Engineer: Let's begin with the two sequences, each numbered straight along the chain, antibody included. The target is a stress-response A/B barrel domain-containing protein from Gammaproteobacteria, possibly one domain of it: MAIEHMVWLTPKAGVSEDKMEDILSSIRALTHLPGVLAISAGRNVTDRANGATHGVLVTLNAAEDLPSYLNHPDHQAVGVVLREHCEVLALDYERE
The binder is a nanobody, and this is its starting design: QVQLVESGGGLVQAGGSLRLSCAASGFTYIVWRMEWYRQAPGKEREGVASINPSGHGTRYADSVKGRFTISRDNAKNTVYLQMNSLKPEDTAVYYCNVLDLPTPDEDKHYWGQGTQVTVSA

In silico complex, binder last:
Amino acid sequence: MAIEHMVWLTPKAGVSEDKMEDILSSIRALTHLPGVLAISAGRNVTDRANGATHGVLVTLNAAEDLPSYLNHPDHQAVGVVLREHCEVLALDYERE
Amino acid sequence: QVQLVESGGGLVQAGGSLRLSCAASGFTYIVWRMEWYRQAPGKEREGVASINPSGHGTRYADSVKGRFTISRDNAKNTVYLQMNSLKPEDTAVYYCNVLDLPTPDEDKHYWGQGTQVTVSA
Repeated sequence: MAIEHMVWLTPKAGVSEDKMEDILSSIRALTHLPGVLAISAGRNVTDRANGATHGVLVTLNAAEDLPSYLNHPDHQAVGVVLREHCEVLALDYERE
Repeated sequence: QVQLVESGGGLVQAGGSLRLSCAASGFTYIVWRMEWYRQAPGKEREGVASINPSGHGTRYADSVKGRFTISRDNAKNTVYLQMNSLKPEDTAVYYCNVLDLPTPDEDKHYWGQGTQVTVSA
């Protein structure tokens, strides 16, 4: 059963749009990690996100791929940068 | 620590080609923007090309558009500059640069030692 890994991002004070675009680019580069079927990331285009300005969607092939993805050294490195620059909210669900 | 080593420079006739490489170590390559700069004798260092972490977002100075191509291989922590249709005006020391984003308040550039490119008429 595929997993949808969803992330909402709110930049901290002082984080420029250029920095956010580089961070999103780092996330998109994680497509080489085992179990990743697709990654998309982008700027929020509405005013319904409760303050979040950017979103990430990662589709993983199976539930067992989620801990592998989260614990991968490349994801860990991106995660450090992400949490330093953003408030982060994540949700994971099985895709039917 | 962060280390950047450029290679691939040399002497080439006008109209020729060179491929520069910049090998990076001491950091996680996937999170950093990589850039090429150059400095000709008596001139200030200028930006040549820039590539985002995924490799899909590139920018070029107008003087090199259509002739130069930046690329990266994240598995090898290496960025490349393919230089075609070289002109004497391209003669310079070429520097690799990494833009470090450690905090919201601070940008940090790491520089290589440079590699000489000389284009003869």

Engineer: Where does the nanobody sit?

Analyst: Mostly on helical surface. One stretch of the target offers Asp18, Lys19, Asp22, Ser25, Ser26, Arg28 and Ala29; another offers Asp74, Ala77, Val78, Val81, Glu84 and His85. Loop residues Lys12 to Val15 and His32 lie at the edges. In the starting design, binder Arg33 in CDR1 forms a salt bridge with the target's Asp22, and Val31 rests against Val78. In CDR2, Asn52, Pro53 and Ser54 gather around Ser25. In CDR3, Asp107 pairs with Lys19, while Pro104 covers Val15 and His85. Structures and binding outcomes alike are computed, with a model judging each interface, and nothing here is measured.

Engineer: The first candidate is P102V, in CDR3. How does it do?

Analyst: It ranks worse than the starting design, which stays the best design so far. Pro102 only grazes the target's Glu84 and His85, and the valine has no reliably modelled placement. The contacts don't explain the drop.

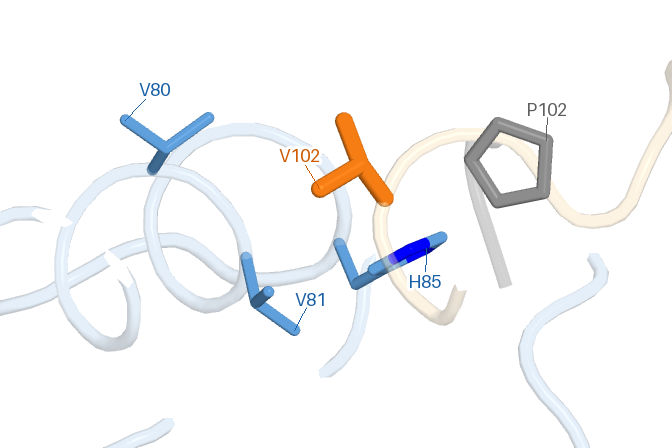
P102V in close-up, with the old side chain in gray, the new one in orange and the target's Val80, Val81 and His85 in blue. Here and below, any dashes link polar atoms that lie close in one sampled model; the discussion ignores those that don't recur across predictions.

Engineer: And V31F, in CDR1?

Analyst: This one scores below the best design so far, so Val31 stays. Valine sits against the target's Val78; phenylalanine is also greasy but much larger, and its position is uncertain. Perhaps the extra bulk fits poorly there.

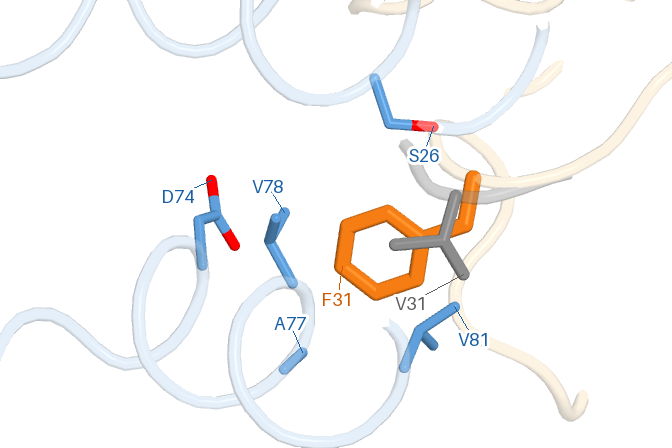
V31F in close-up, with the target's Ser26, Asp74, Ala77, Val78 and Val81.

Engineer: Next is S54D, in CDR2.

Analyst: It ranks better and becomes the best design so far. Ser54 already hydrogen-bonds to the target's Ser25 through both backbone and side chain. Asp54 keeps both bonds, touches Ala29 and adds a salt bridge with Arg28. The likely gain is a negative charge placed beside a positive one.

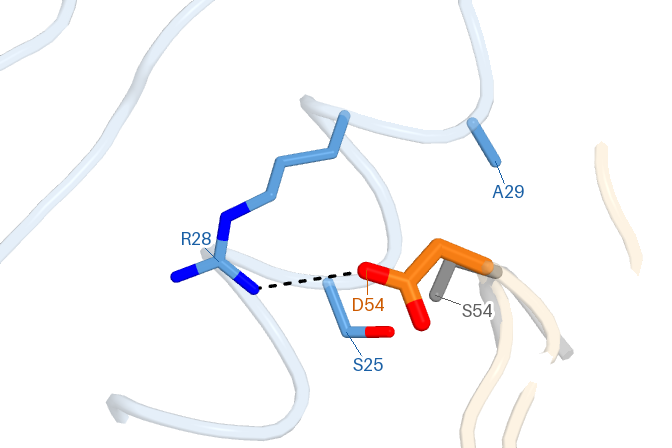
S54D in close-up, with the target's Ser25, Arg28 and Ala29.

Engineer: With Asp54 in place, what about a double candidate, Y29L in CDR1 with P53L in CDR2?

Analyst: The pair ranks far worse, and neither mutation is kept. Tyr29 lies against the target's Asp74 and Ala77, and Pro53 against Ser25 and Ser26. Neither leucine is placed with confidence. Because the two change together, the loss can't be assigned to either one.

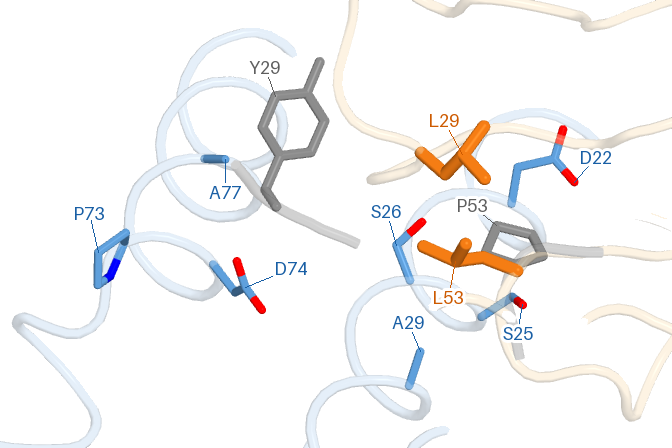
Y29L and P53L in close-up, with the target's Asp22, Ser25, Ser26, Ala29, Pro73, Asp74 and Ala77.

Engineer: Another pair: P53I, with L99R in CDR3.

Analyst: Again the score falls far below the best design so far, which is unchanged. Pro53 has real contact with Ser25 and Ser26, whereas Leu99 only brushes the target's Asp22. An arginine might be expected to suit that aspartate, but no dependable contact is modelled for it, and the pairing hides each mutation's share.

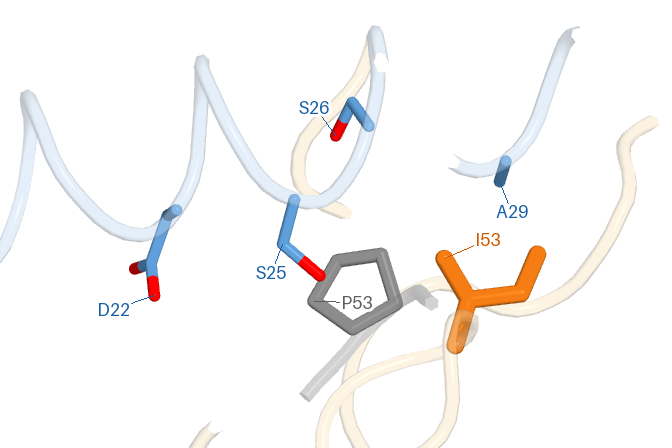
P53I in close-up, with the target's Asp22, Ser25, Ser26 and Ala29.

Engineer: Then L99I together with P102L, both in CDR3?

Analyst: Worse than the best design so far, so Leu99 and Pro102 remain. Both make only light contact, Leu99 with the target's Asp22 and Pro102 with Glu84 and His85. The replacements are poorly defined in the model, and the contacts don't show which one hurts.

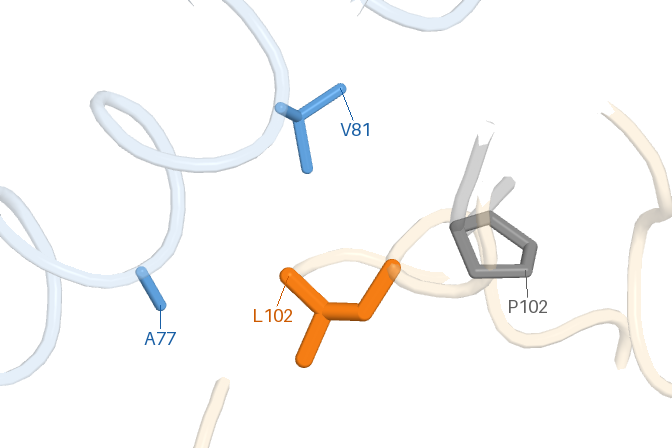
P102L in close-up, with the target's Ala77 and Val81.

Engineer: Back to CDR2, with N52S alone.

Analyst: It scores above the best design so far and is carried forward with Asp54. Asn52 had been lightly touching the target's Asp22 and Ser25; the shorter Ser52 hydrogen-bonds to Ser25. A small polar side chain probably suits this spot, even though Leu101 loses its contact with Asp22.

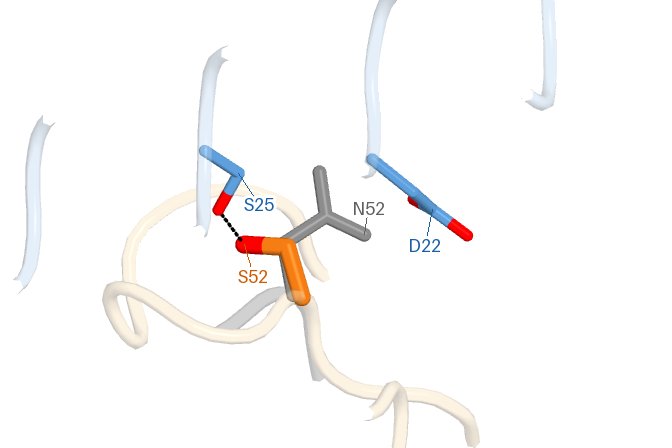
N52S in close-up, with the target's Asp22 and Ser25.

Engineer: At position 54, D54E keeps the charge and lengthens the side chain. What happens?

Analyst: The candidate ranks far worse, so Asp54 stays. Glu54 still forms the salt bridge with the target's Arg28, and its backbone still bonds to Ser25. What disappears is the side-chain hydrogen bond to Ser25 and the contact with Ala29. Charge alone seems not to be enough; the shorter acid appears to fit better.

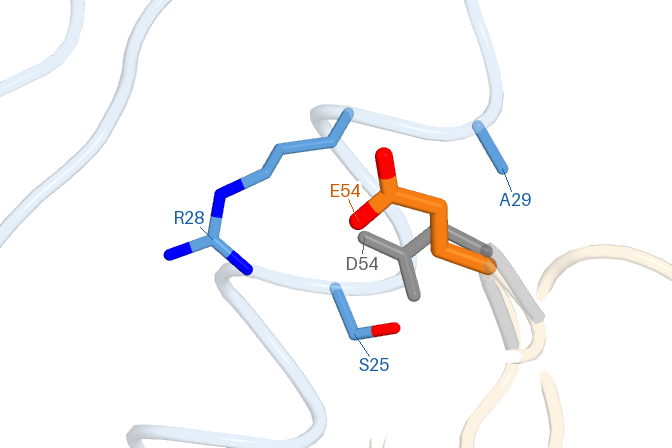
D54E in close-up, with the target's Ser25, Arg28 and Ala29.

Engineer: D54L is closer in size to aspartate, but greasy.

Analyst: Its score, too, lands far below the best design so far, and Asp54 holds. Leucine cannot form a salt bridge with the target's Arg28 or a side-chain hydrogen bond to Ser25. Losing those polar links is a plausible cause, though its modelled position is unreliable.

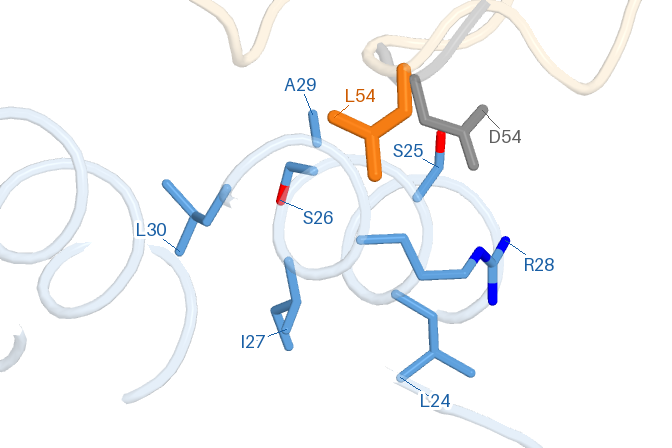
D54L laid onto the earlier design's pose, with the target's Leu24, Ser25, Ser26, Ile27, Arg28, Ala29 and Leu30.

Engineer: If an acid works at 54, how about one at 52: S52D?

Analyst: That ranks far worse, and Ser52 is retained. Serine hydrogen-bonds to the target's Ser25, while the aspartate's placement is unclear. The target's own Asp22 is close by, so repulsion between two negative charges is a reasonable suspicion.

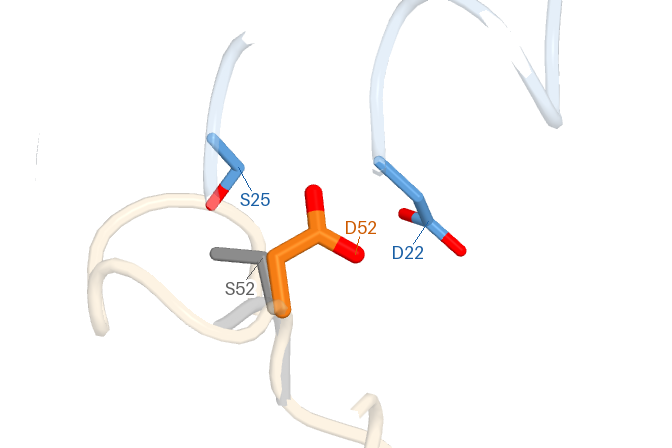
S52D laid onto the earlier design's pose, with the target's Asp22 and Ser25.

Engineer: D105Y, in CDR3?

Analyst: It ranks lower than the best design so far, which keeps Asp105. The aspartate lightly touches the target's Lys19, and the tyrosine has no lasting contact with the target. Removing a negative charge near a lysine may account for the loss.

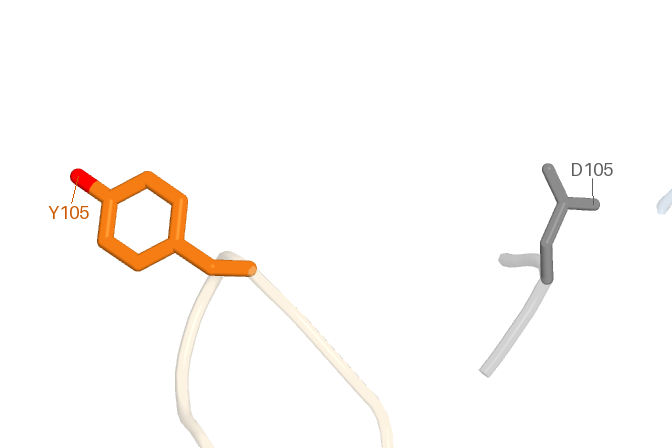
D105Y in close-up, with the old binder laid onto the new pose and no target residue close enough to be drawn.

Engineer: D54G strips position 54 of its side chain.

Analyst: The result is far worse, so Asp54 stays again. Glycine has nothing with which to pair with the target's Arg28 or make the side-chain bond to Ser25. That probably matters, although the modelled pose is too uncertain to show what remains.

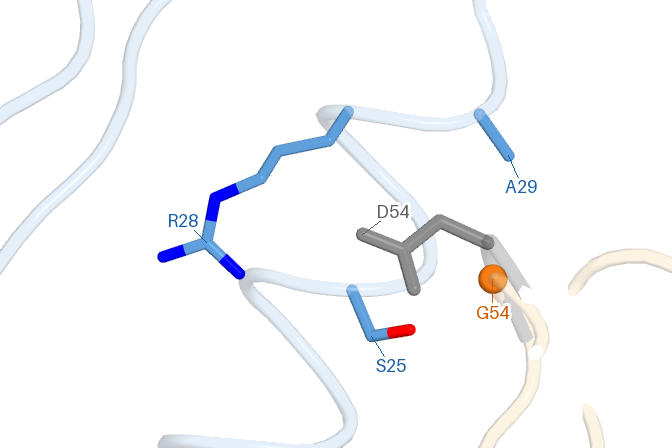
D54G in close-up, with the target's Ser25, Arg28 and Ala29.

Engineer: Now P53W, with nothing else changed.

Analyst: It scores far below the best design so far, and Pro53 is kept. Here the loss does belong to position 53. Proline lies compactly against the target's Ser25 and Ser26; tryptophan is far bulkier and may not fit, as its ill-defined placement suggests.

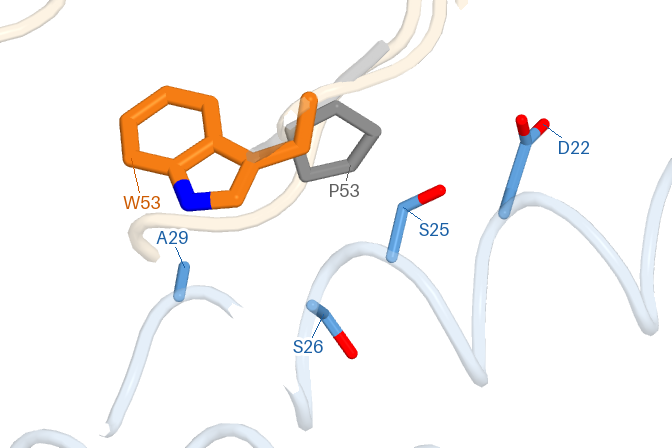
P53W in close-up, with the target's Asp22, Ser25, Ser26 and Ala29.

Engineer: P102V returns, this time paired with D100Q, also in CDR3.

Analyst: Together they rank better, and both are carried forward. Yet position 100 has no lasting target contact before or after, and Val102 grazes Glu84 and His85 much as Pro102 did. Leu101 gains contact with the target's Ile23, while Thr103 loses a backbone hydrogen bond to Lys19. The contacts don't really explain the gain. P102V alone ranks worse in the starting design, but the background differs here, so D100Q can't claim the credit.

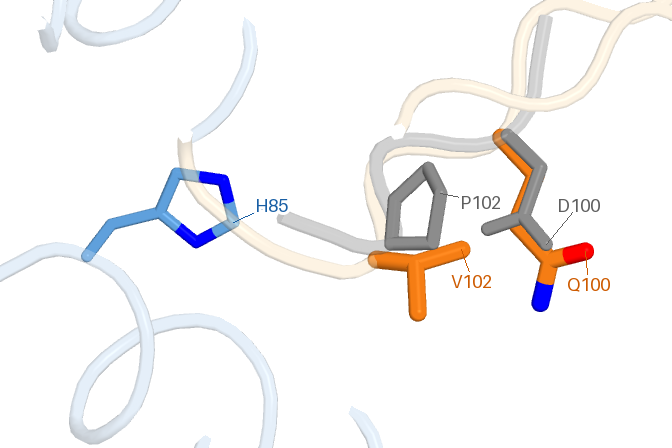
D100Q and P102V in close-up, with the target's His85.

Engineer: P53N puts a small polar residue at 53.

Analyst: It ranks far worse, leaving Pro53 in place. Asn53 gains hydrogen bonds, from its backbone to the target's Ser25 and from its side chain to Ser26, but no longer rests against Ser25. The whole pose shifts, and backbone hydrogen bonds from Val31 to Ser26 and from Thr103 to His85 are lost. The new bonds apparently don't make up for that disruption.

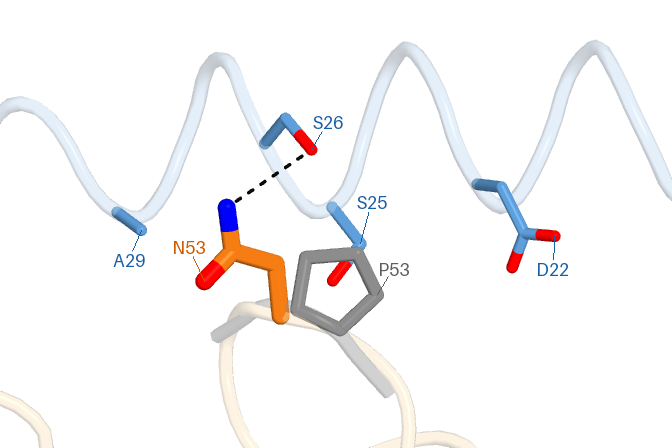
P53N in close-up, with the target's Asp22, Ser25, Ser26 and Ala29.

Engineer: And D54Y, an aromatic at 54?

Analyst: Far worse once more, with Asp54 unchanged in the best design so far. Tyrosine is polar at its tip but carries no negative charge for the target's Arg28, and it is much larger. Either difference could contribute; its modelled position is too vague to separate them.

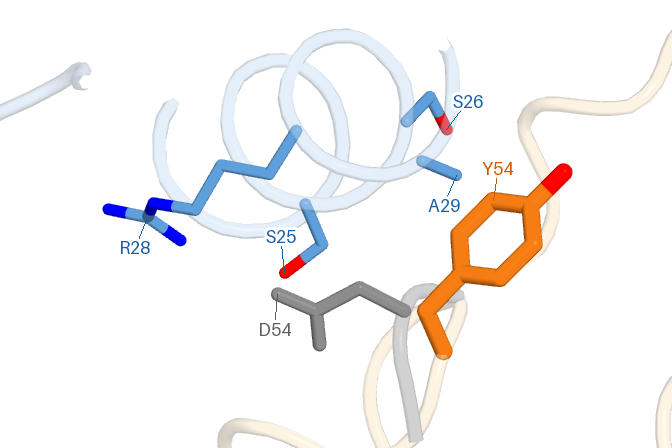
D54Y in close-up, with the target's Ser25, Ser26, Arg28 and Ala29.

Engineer: V102T swaps the new valine for something of similar size.

Analyst: It ranks level with the best design so far, so Val102 stays. Thr102 still only skims the target's Glu84 and His85, now with Val81 as well, and Thr103 loses its backbone hydrogen bond to His85. With such light contact, a similar-sized side chain probably changes little.

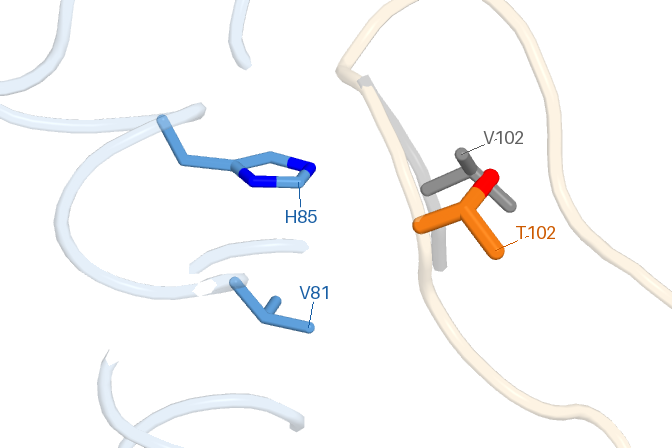
V102T in close-up, with the target's Val81 and His85.

Engineer: Y29L again, now without a partner?

Analyst: It scores below the best design so far, and Tyr29 remains. Leu29 loses the contact with the target's Asp74. Neighboring Ile30 picks up Ala29, His32 and Asp74, but this doesn't rescue the ranking. The broad aromatic side chain may simply cover this edge better.

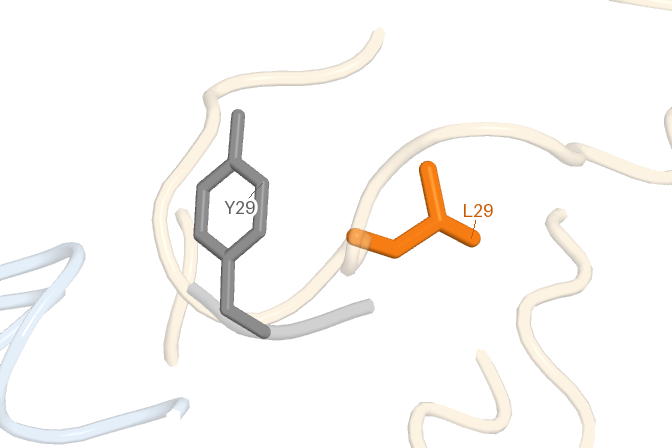
Y29L in close-up, with the old binder laid onto the new pose and no target residue close enough to be drawn.

Engineer: Last, L101Y in CDR3.

Analyst: It ranks higher and is carried forward. Leu101 lies against the target's Lys19 and Ile23; Tyr101 keeps Lys19, swaps Ile23 for Asp22 and hydrogen-bonds to that aspartate. A large side chain with a polar end plausibly suits this mixed surface. Thr28, Ile30 and Val31 also gain contacts in CDR1, though Val31 loses its backbone bond to Ser26.

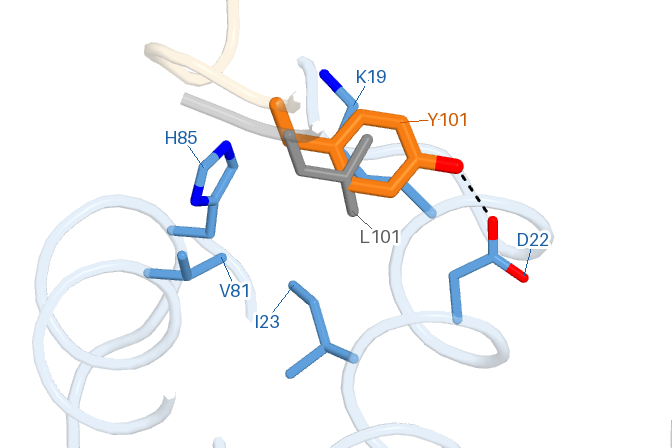
L101Y in close-up, with the target's Lys19, Asp22, Ile23, Val81 and His85.

Engineer: Which design is the overall best, then?

Analyst: The one carrying N52S, S54D, D100Q, L101Y and P102V, which ranks far better than the starting design: QVQLVESGGGLVQAGGSLRLSCAASGFTYIVWRMEWYRQAPGKEREGVASISPDGHGTRYADSVKGRFTISRDNAKNTVYLQMNSLKPEDTAVYYCNVLQYVTPDEDKHYWGQGTQVTVSA

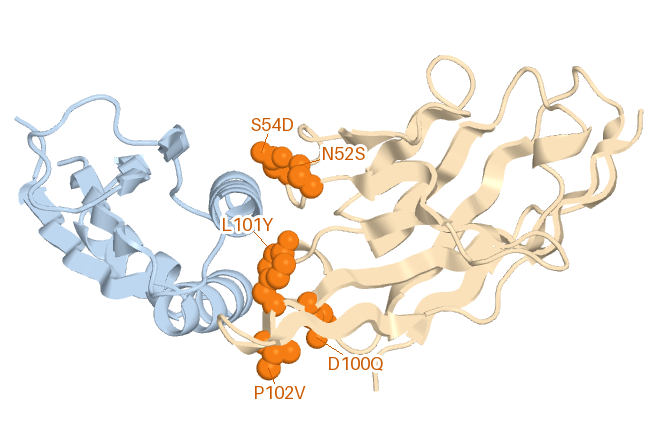
The whole final complex, with the target in pale blue, the binder in pale orange and the side chains that differ from the start as orange spheres.

Engineer: So what does this target want from a binder?

Analyst: The predictions favor a compact, polar CDR2. Position 54 wants aspartate, short enough to reach Ser25 and charged to pair with Arg28; serine ranks lower, and glutamate, glycine, leucine and tyrosine fall far behind. Position 52 favors small, neutral serine over asparagine, and strongly over aspartate, which would sit near the target's Asp22. Position 53 should stay proline: tryptophan and asparagine each fail badly alone, while leucine and isoleucine were tried only alongside other mutations.

Engineer: And the other two loops?

Analyst: In CDR1, keep Tyr29 over leucine and Val31 over phenylalanine. In CDR3, tyrosine at 101 is favored for reaching Lys19 and Asp22, and aspartate at 105 ranks above tyrosine. Position 102 tolerates valine or threonine in the later background, but the benefit of D100Q with P102V can't be divided, and position 99 was never tested alone. The modelled salt bridges from Arg33 to Asp22, Arg59 to Asp18 and Asp107 to Lys19 look worth preserving, though no mutation tests them. Above all, avoid bulk at 53, anything but a short acid at 54, and negative charge at 52.